Side-chain replacements in a minibinder against YbeY

The target is the rRNA maturation RNase YbeY from Vampirovibrio.

Target sequence: MTELSFSQNHITTLSLPFLCLEIFAEERIPVPQVNELSLLLSKAWPFFLQVAEQHRIYDNLTLDLKDKVLEVELTWTNNATMQTLNEQYRQKEGPTDVLTFTLLAEALDPALWVSLPVLQLGSIFISLEYAQNAVQATPELSLNDYLLERFIHGMLHLLGMHHDTMEKFEKVVAIQNEVRILTTP

Starting sequence of the 68-residue binder: MIELIKLSSKRSVPTSIIQQFLGRRIQRMPYASPEEKERFKKFIEAVKNGASDEELIKLFKELIRVDD

All structures and effects on binding described here are a model's predictions, not measurements.

Mutant 1. The binder replacements F21M and F60L are together predicted to be harmless. F21 rests against target L103, and methionine keeps this contact while also reaching target F101. L60 meets target Y89 as F60 does. Both sites appear to accept a nonaromatic hydrophobic side chain, but with no gain the starting design remains the parent sequence.

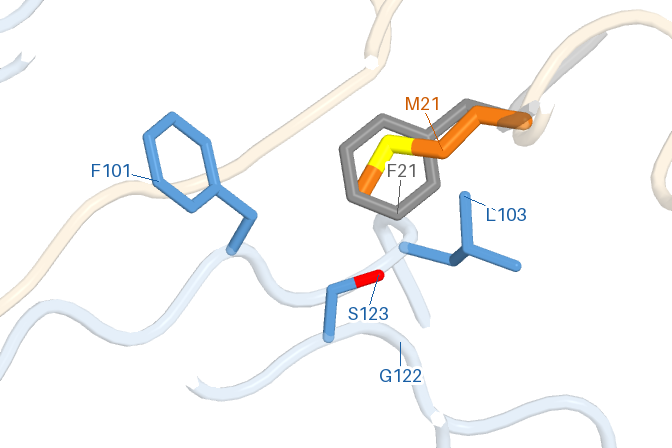
F21M is shown near target F101, L103, G122 and S123, with the old side chain gray, the new one orange and target residues blue. Each close-up shows one of several predicted models, with close polar atoms joined by dashes; some don't hold up in repeat predictions, and the text doesn't count them.

Mutant 2. With I17S and Y31L, computed binding goes down. In the parent, I17 contacts target F125, and Y31 lies against target L112 and L116. The model cannot place the mutant reliably, so lost hydrophobic coverage is only a possible cause, and neither replacement can be singled out.

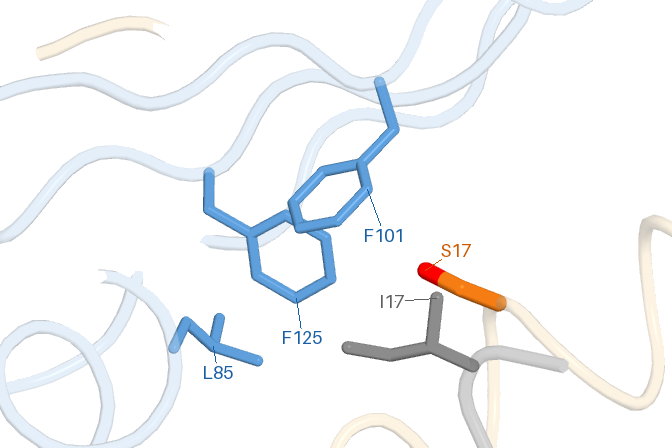
I17S is overlaid on the parent's pose beside target L85, F101 and F125.

Mutant 3. I57W with D67N is far less likely to bind, by the model. I57 normally touches target Y89, while D67 pairs its backbone with target T100 and leans on target H157. The mutant's position is uncertain. Tryptophan may be too bulky beside Y89, although removal of the aspartate's charge could also contribute.

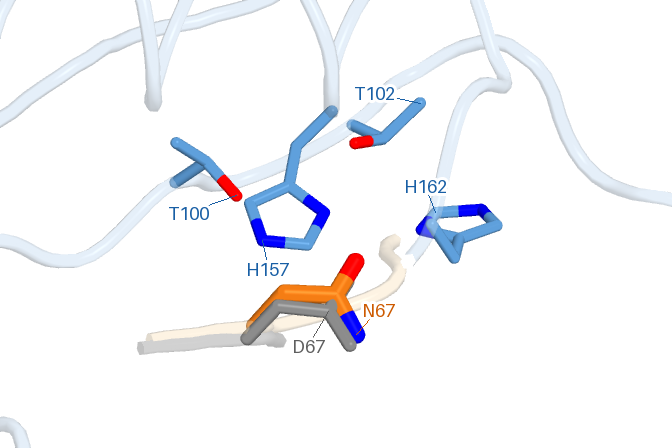
D67N is shown with target T100, T102, H157 and H162.

Mutant 4. Combining D67H and D68W is expected to hurt. Two small acidic side chains at the binder's C terminus become rings, and tryptophan cannot reproduce the salt bridge from D68 to target R90. With no dependable bound structure, crowding cannot be distinguished from loss of charge.

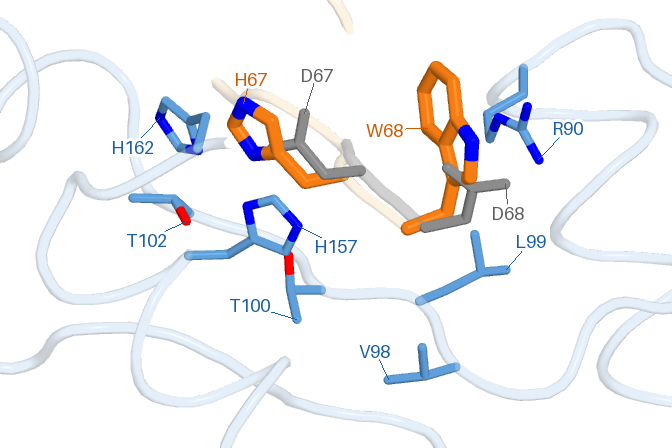
D67H and D68W appear with target R90, T100, H157 and H162.

Mutant 5. The pair F21D and K61L is predicted to be harmful. L61 still touches target Y89, but D21 loses target L103 and finds no stable partner. The binder shifts, R28 loses its hydrogen bond to the backbone of target V118, and binder E36 approaches the like-charged target E106. A carboxylate is probably a poor match for the hydrophobic surface facing position 21.

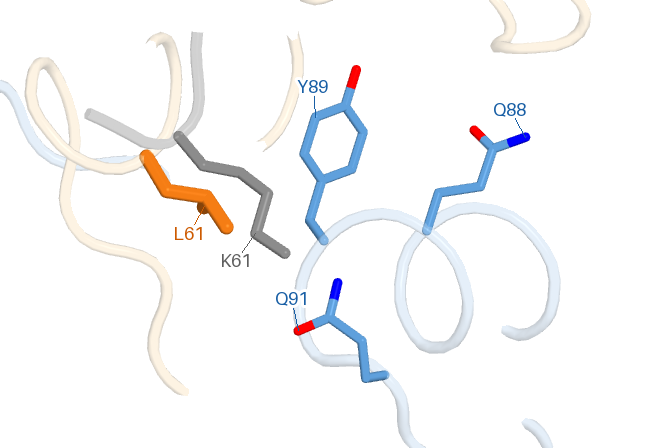
K61L is shown beside target Q88, Y89 and Q91.

Mutant 6. A design carrying F21M and I57E is expected to be a weaker binder. The parent's contacts with target L103 and Y89 cannot be followed, because the mutant has no well-defined placement. Since F21M is tolerated in mutant 1, suspicion falls on I57E, which puts a charge where a hydrophobic side chain meets the Y89 ring.

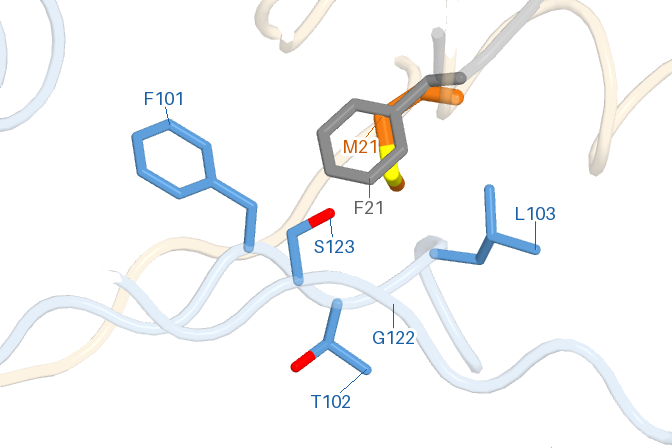
F21M appears with target F101, T102, L103, G122 and S123.

Mutant 7. With T15V and R28Q, computed binding goes up. Position 15 has no persistent target contact before or after. R28 lies along target L116, L119 and Q120 and bonds to the V118 backbone, whereas the shorter Q28 touches Q120 and bonds to its backbone. Binder Y31 and S33 gain backbone hydrogen bonds with target D109 and A107, and R25 reaches target L103, although I64 leaves target Y89 and F101. Glutamine may let the end of the second helix settle better, but its effect is not isolated. This mutant becomes the parent sequence.

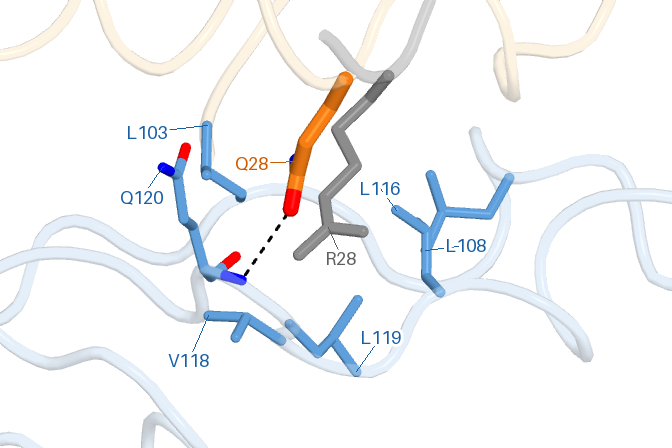
R28Q is shown among target L116, V118, L119 and Q120.

Mutant 8. K6R and S33T leave computed binding about the same. Neither residue at position 6 engages the target steadily. T33 preserves the backbone pairing with target A107, giving up serine's additional hydrogen bond there while touching target L108 and D109. These changes may offset each other, and the parent sequence is retained.

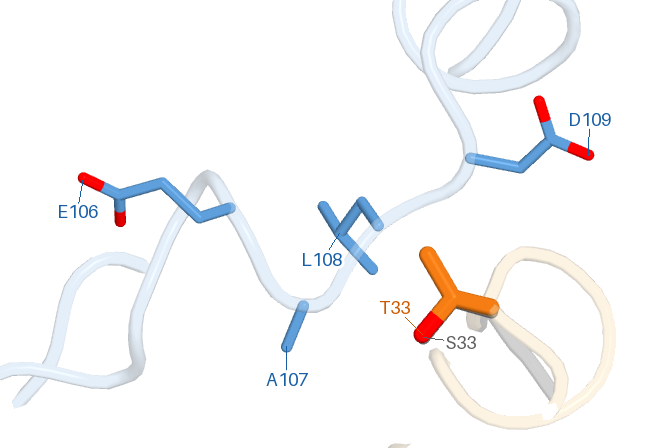
S33T is shown alongside target A107, L108 and D109.

Mutant 9. S9Y plus Y31F is less likely to bind, by the model. Y9 only grazes target F6, where serine has no regular contact. F31 stays against target L112 and L116 but loses the backbone hydrogen bond with target D109. That bond does not use the tyrosine hydroxyl, so any effect of Y31F on it is presumably indirect.

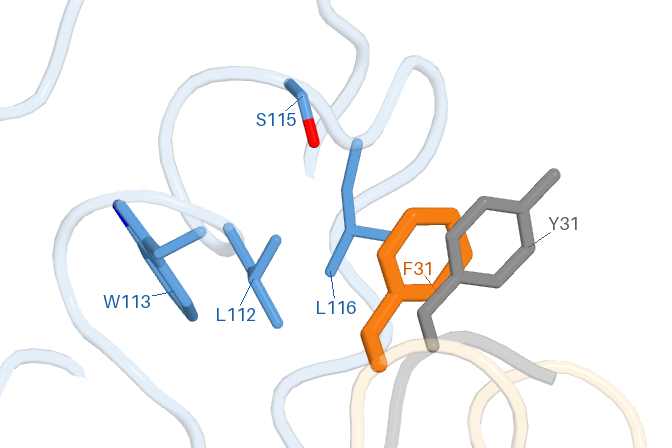
Y31F appears with target L112, W113, S115 and L116.

Mutant 10. Together, Y31H and D68N are expected to hurt. H31 keeps target L112 but loses L116 and the D109 bond, and binder S33 loses its bonds to target A107. N68 exchanges the salt bridge with target R90 for hydrogen bonds to R90 and T96. The smaller, more polar histidine may anchor its region less well, though either replacement could be responsible.

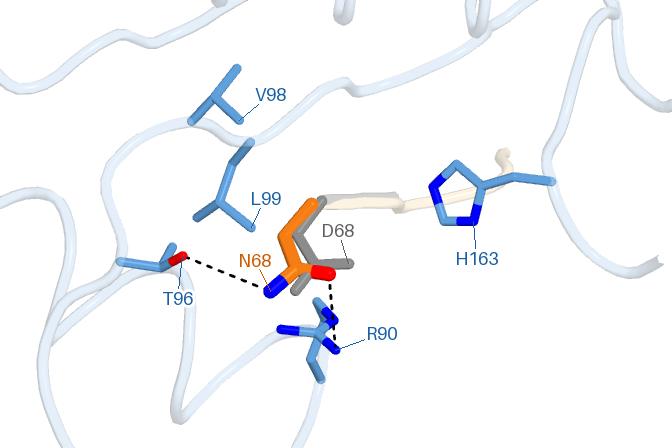
D68N is shown with target R90, T96, V98 and H163.

Mutant 11. R25S combined with D68N is predicted to be harmful. S25 still touches target L103, and N68 again trades its salt bridge for hydrogen bonds to target R90 and T96. Binder Y31 and S33 lose their bonds to target D109 and A107, while I64 regains target Y89 and F101. As in mutant 10, this undoes much of the rearrangement seen in mutant 7, which may explain the decline.

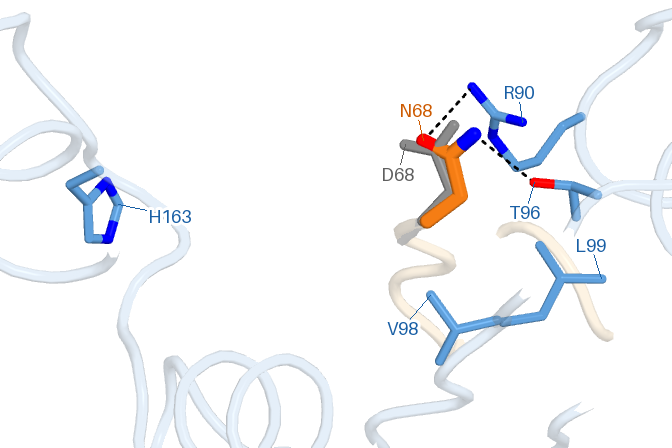
D68N appears near target R90, T96, V98 and L99.

Mutant 12. V13P and E36M are jointly predicted to be helpful. P13 keeps target F6 but releases L85; it sits near the start of the second helix, where proline is often accommodated. M36 adds target L104 to the existing A107 contact, plausibly suiting this nonpolar patch better than glutamate. Binder R25 gains a salt bridge with target E73 and a bond to the target Q120 backbone, while Q20 loses its bond to E73. The two contributions cannot be separated, and both replacements enter the parent sequence.

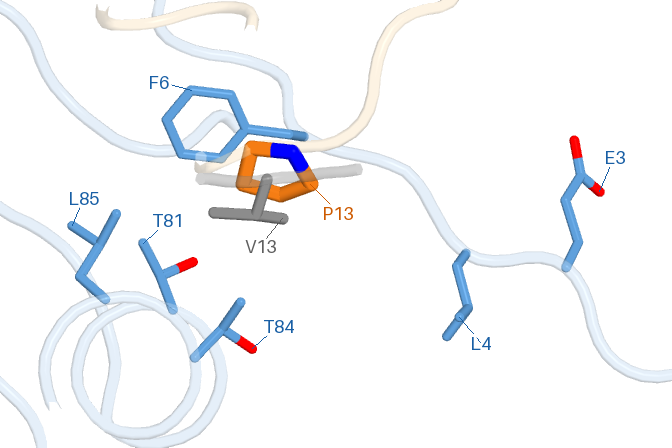
V13P is shown beside target F6, T84 and L85.

Mutant 13. With I57Q and D67Y, the design is expected to be a weaker binder. Q57 keeps target Y89 and adds a hydrogen bond to target Q88. Y67 retains target T100 and H157 and bonds to H162. However, binder I17 loses target Y89 and F101, and R25 loses its bond to target Q120. The local gains may come at the expense of the second helix's fit.

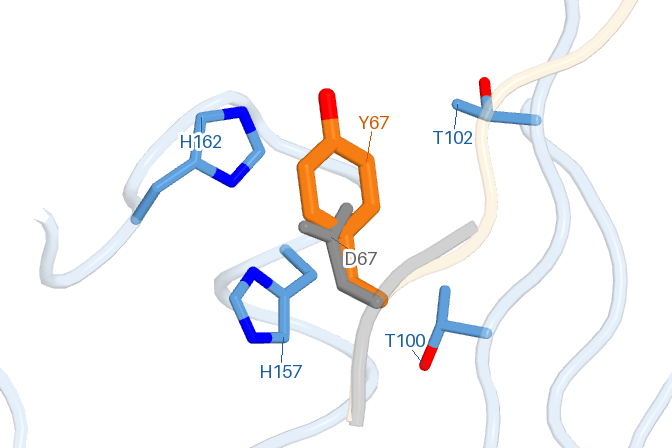
D67Y is shown with target T100, T102, H157 and H162.

Mutant 14. On introducing R25V and A32V, computed binding goes down. R25 forms a salt bridge with target E73 and bonds to the backbone of target Q120 and G122. Valine's side chain can do neither and merely brushes target L103. Position 32 remains in marginal contact, so loss of the arginine is the likelier cause.

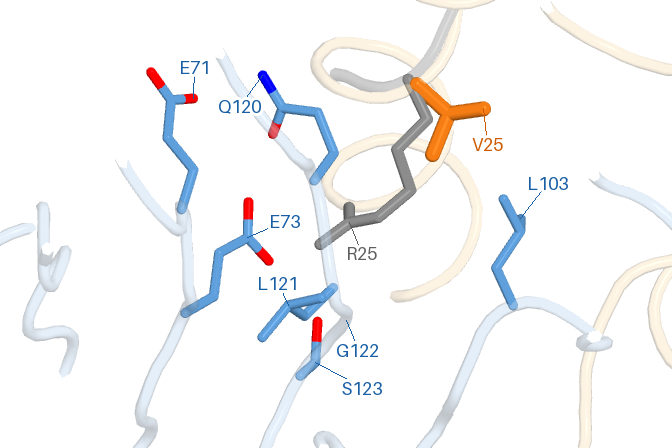
R25V appears among target E73, L103, Q120 and G122.

Mutant 15. A32F with D68N is more likely to bind, by the model. A32 only skims target A107, L108 and D109, whereas the larger F32 reaches target L103. N68 again replaces the salt bridge with hydrogen bonds to target R90 and T96. Because D68N also occurs in two unfavorable mutants, the new hydrophobic contact is an appealing explanation, but neither replacement is tested alone. Both are carried into the parent sequence.

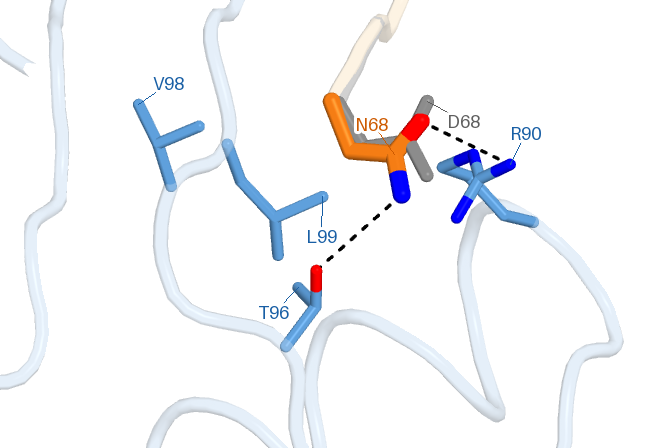
D68N is shown beside target R90, T96, V98 and L99.

Mutant 16. F21T and R65T together are expected to hurt. F21 now covers target F101, L103 and G122, and threonine offers only a hydrogen bond to target S123 in exchange. T65 maintains backbone pairing with target T102 but loses arginine's packing and hydrogen bond with target H162. Both shorter side chains probably leave useful surface uncovered.

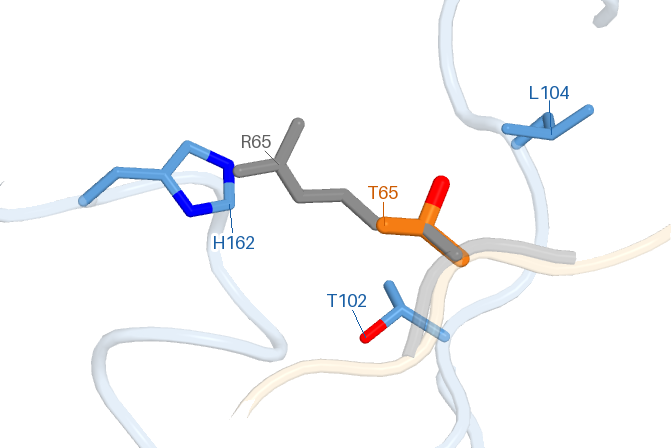
R65T appears with target T102, L104 and H162.

Mutant 17. With F21H and R65Y, computed binding goes down sharply. H21 keeps target F101 and G122 and bonds to S123, but loses L103. Y65 retains the pairing with target T102 and still touches H162, without the hydrogen bond. A polar ring at position 21 may be unfavorable, although these modest contact changes do not explain the size of the drop.

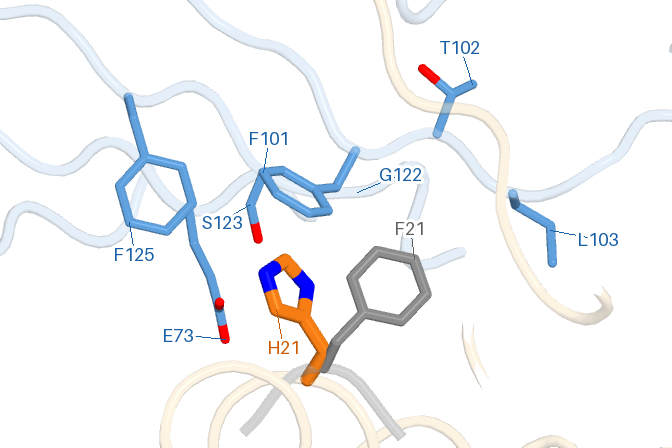
F21H is shown among target F101, L103, G122 and S123.

Mutant 18. The combination of R65K and D67G is predicted to be harmless. Backbone pairing with target T102 and T100 survives, although K65 touches target H162 without bonding to it and G67 loses target H157. This strand seems to depend substantially on its backbone, with the D67 side chain dispensable here. The parent sequence is unchanged.

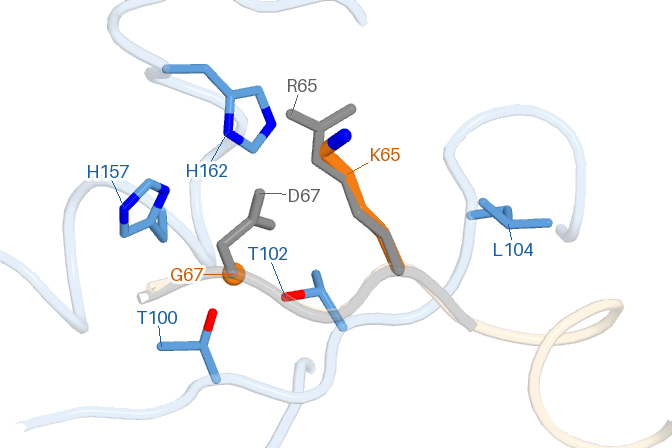
R65K and D67G appear with target T100, T102, H157 and H162.

The best design overall is mutant 15, which carries V13P, T15V, R28Q, A32F, E36M and D68N. By the model, it is far more likely to bind than the starting design, and its interface is predicted with confidence.

Final sequence: MIELIKLSSKRSPPVSIIQQFLGRRIQQMPYFSPEMKERFKKFIEAVKNGASDEELIKLFKELIRVDN

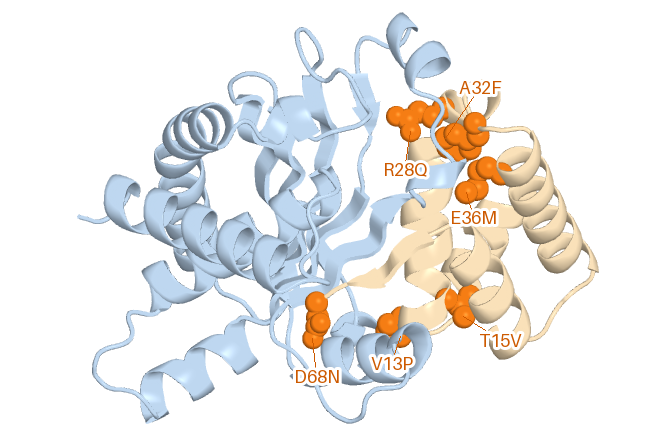
The final complex is shown with the target pale blue, the binder pale orange and side chains that differ from the start as orange spheres.

The predictions favor a binder whose second helix combines hydrophobic and charged contacts. I17 and F21 cover the target surface around F101, L103 and F125, with P13 against target F6. R24 and R25 pair with target E73, R24 also with E22, and Q28 bonds to the target Q120 backbone. Farther along, the preferred side chains are tyrosine at 31, against target L112 and L116, and hydrophobic residues at 32 and 36, against target L103, L104 and A107. Binder I57, F60, K61 and V66 gather around target Y89, positions 65 and 67 pair through their backbones with target T102 and T100, and a small polar residue at 68 meets target R90.

The predictions disfavor polar or charged residues at binder positions 17, 21 and 57, shortening R25, replacing Y31, and introducing rings at 57, 65, 67 or 68. Every replacement is assessed alongside another, so these preferences for individual positions remain inferences.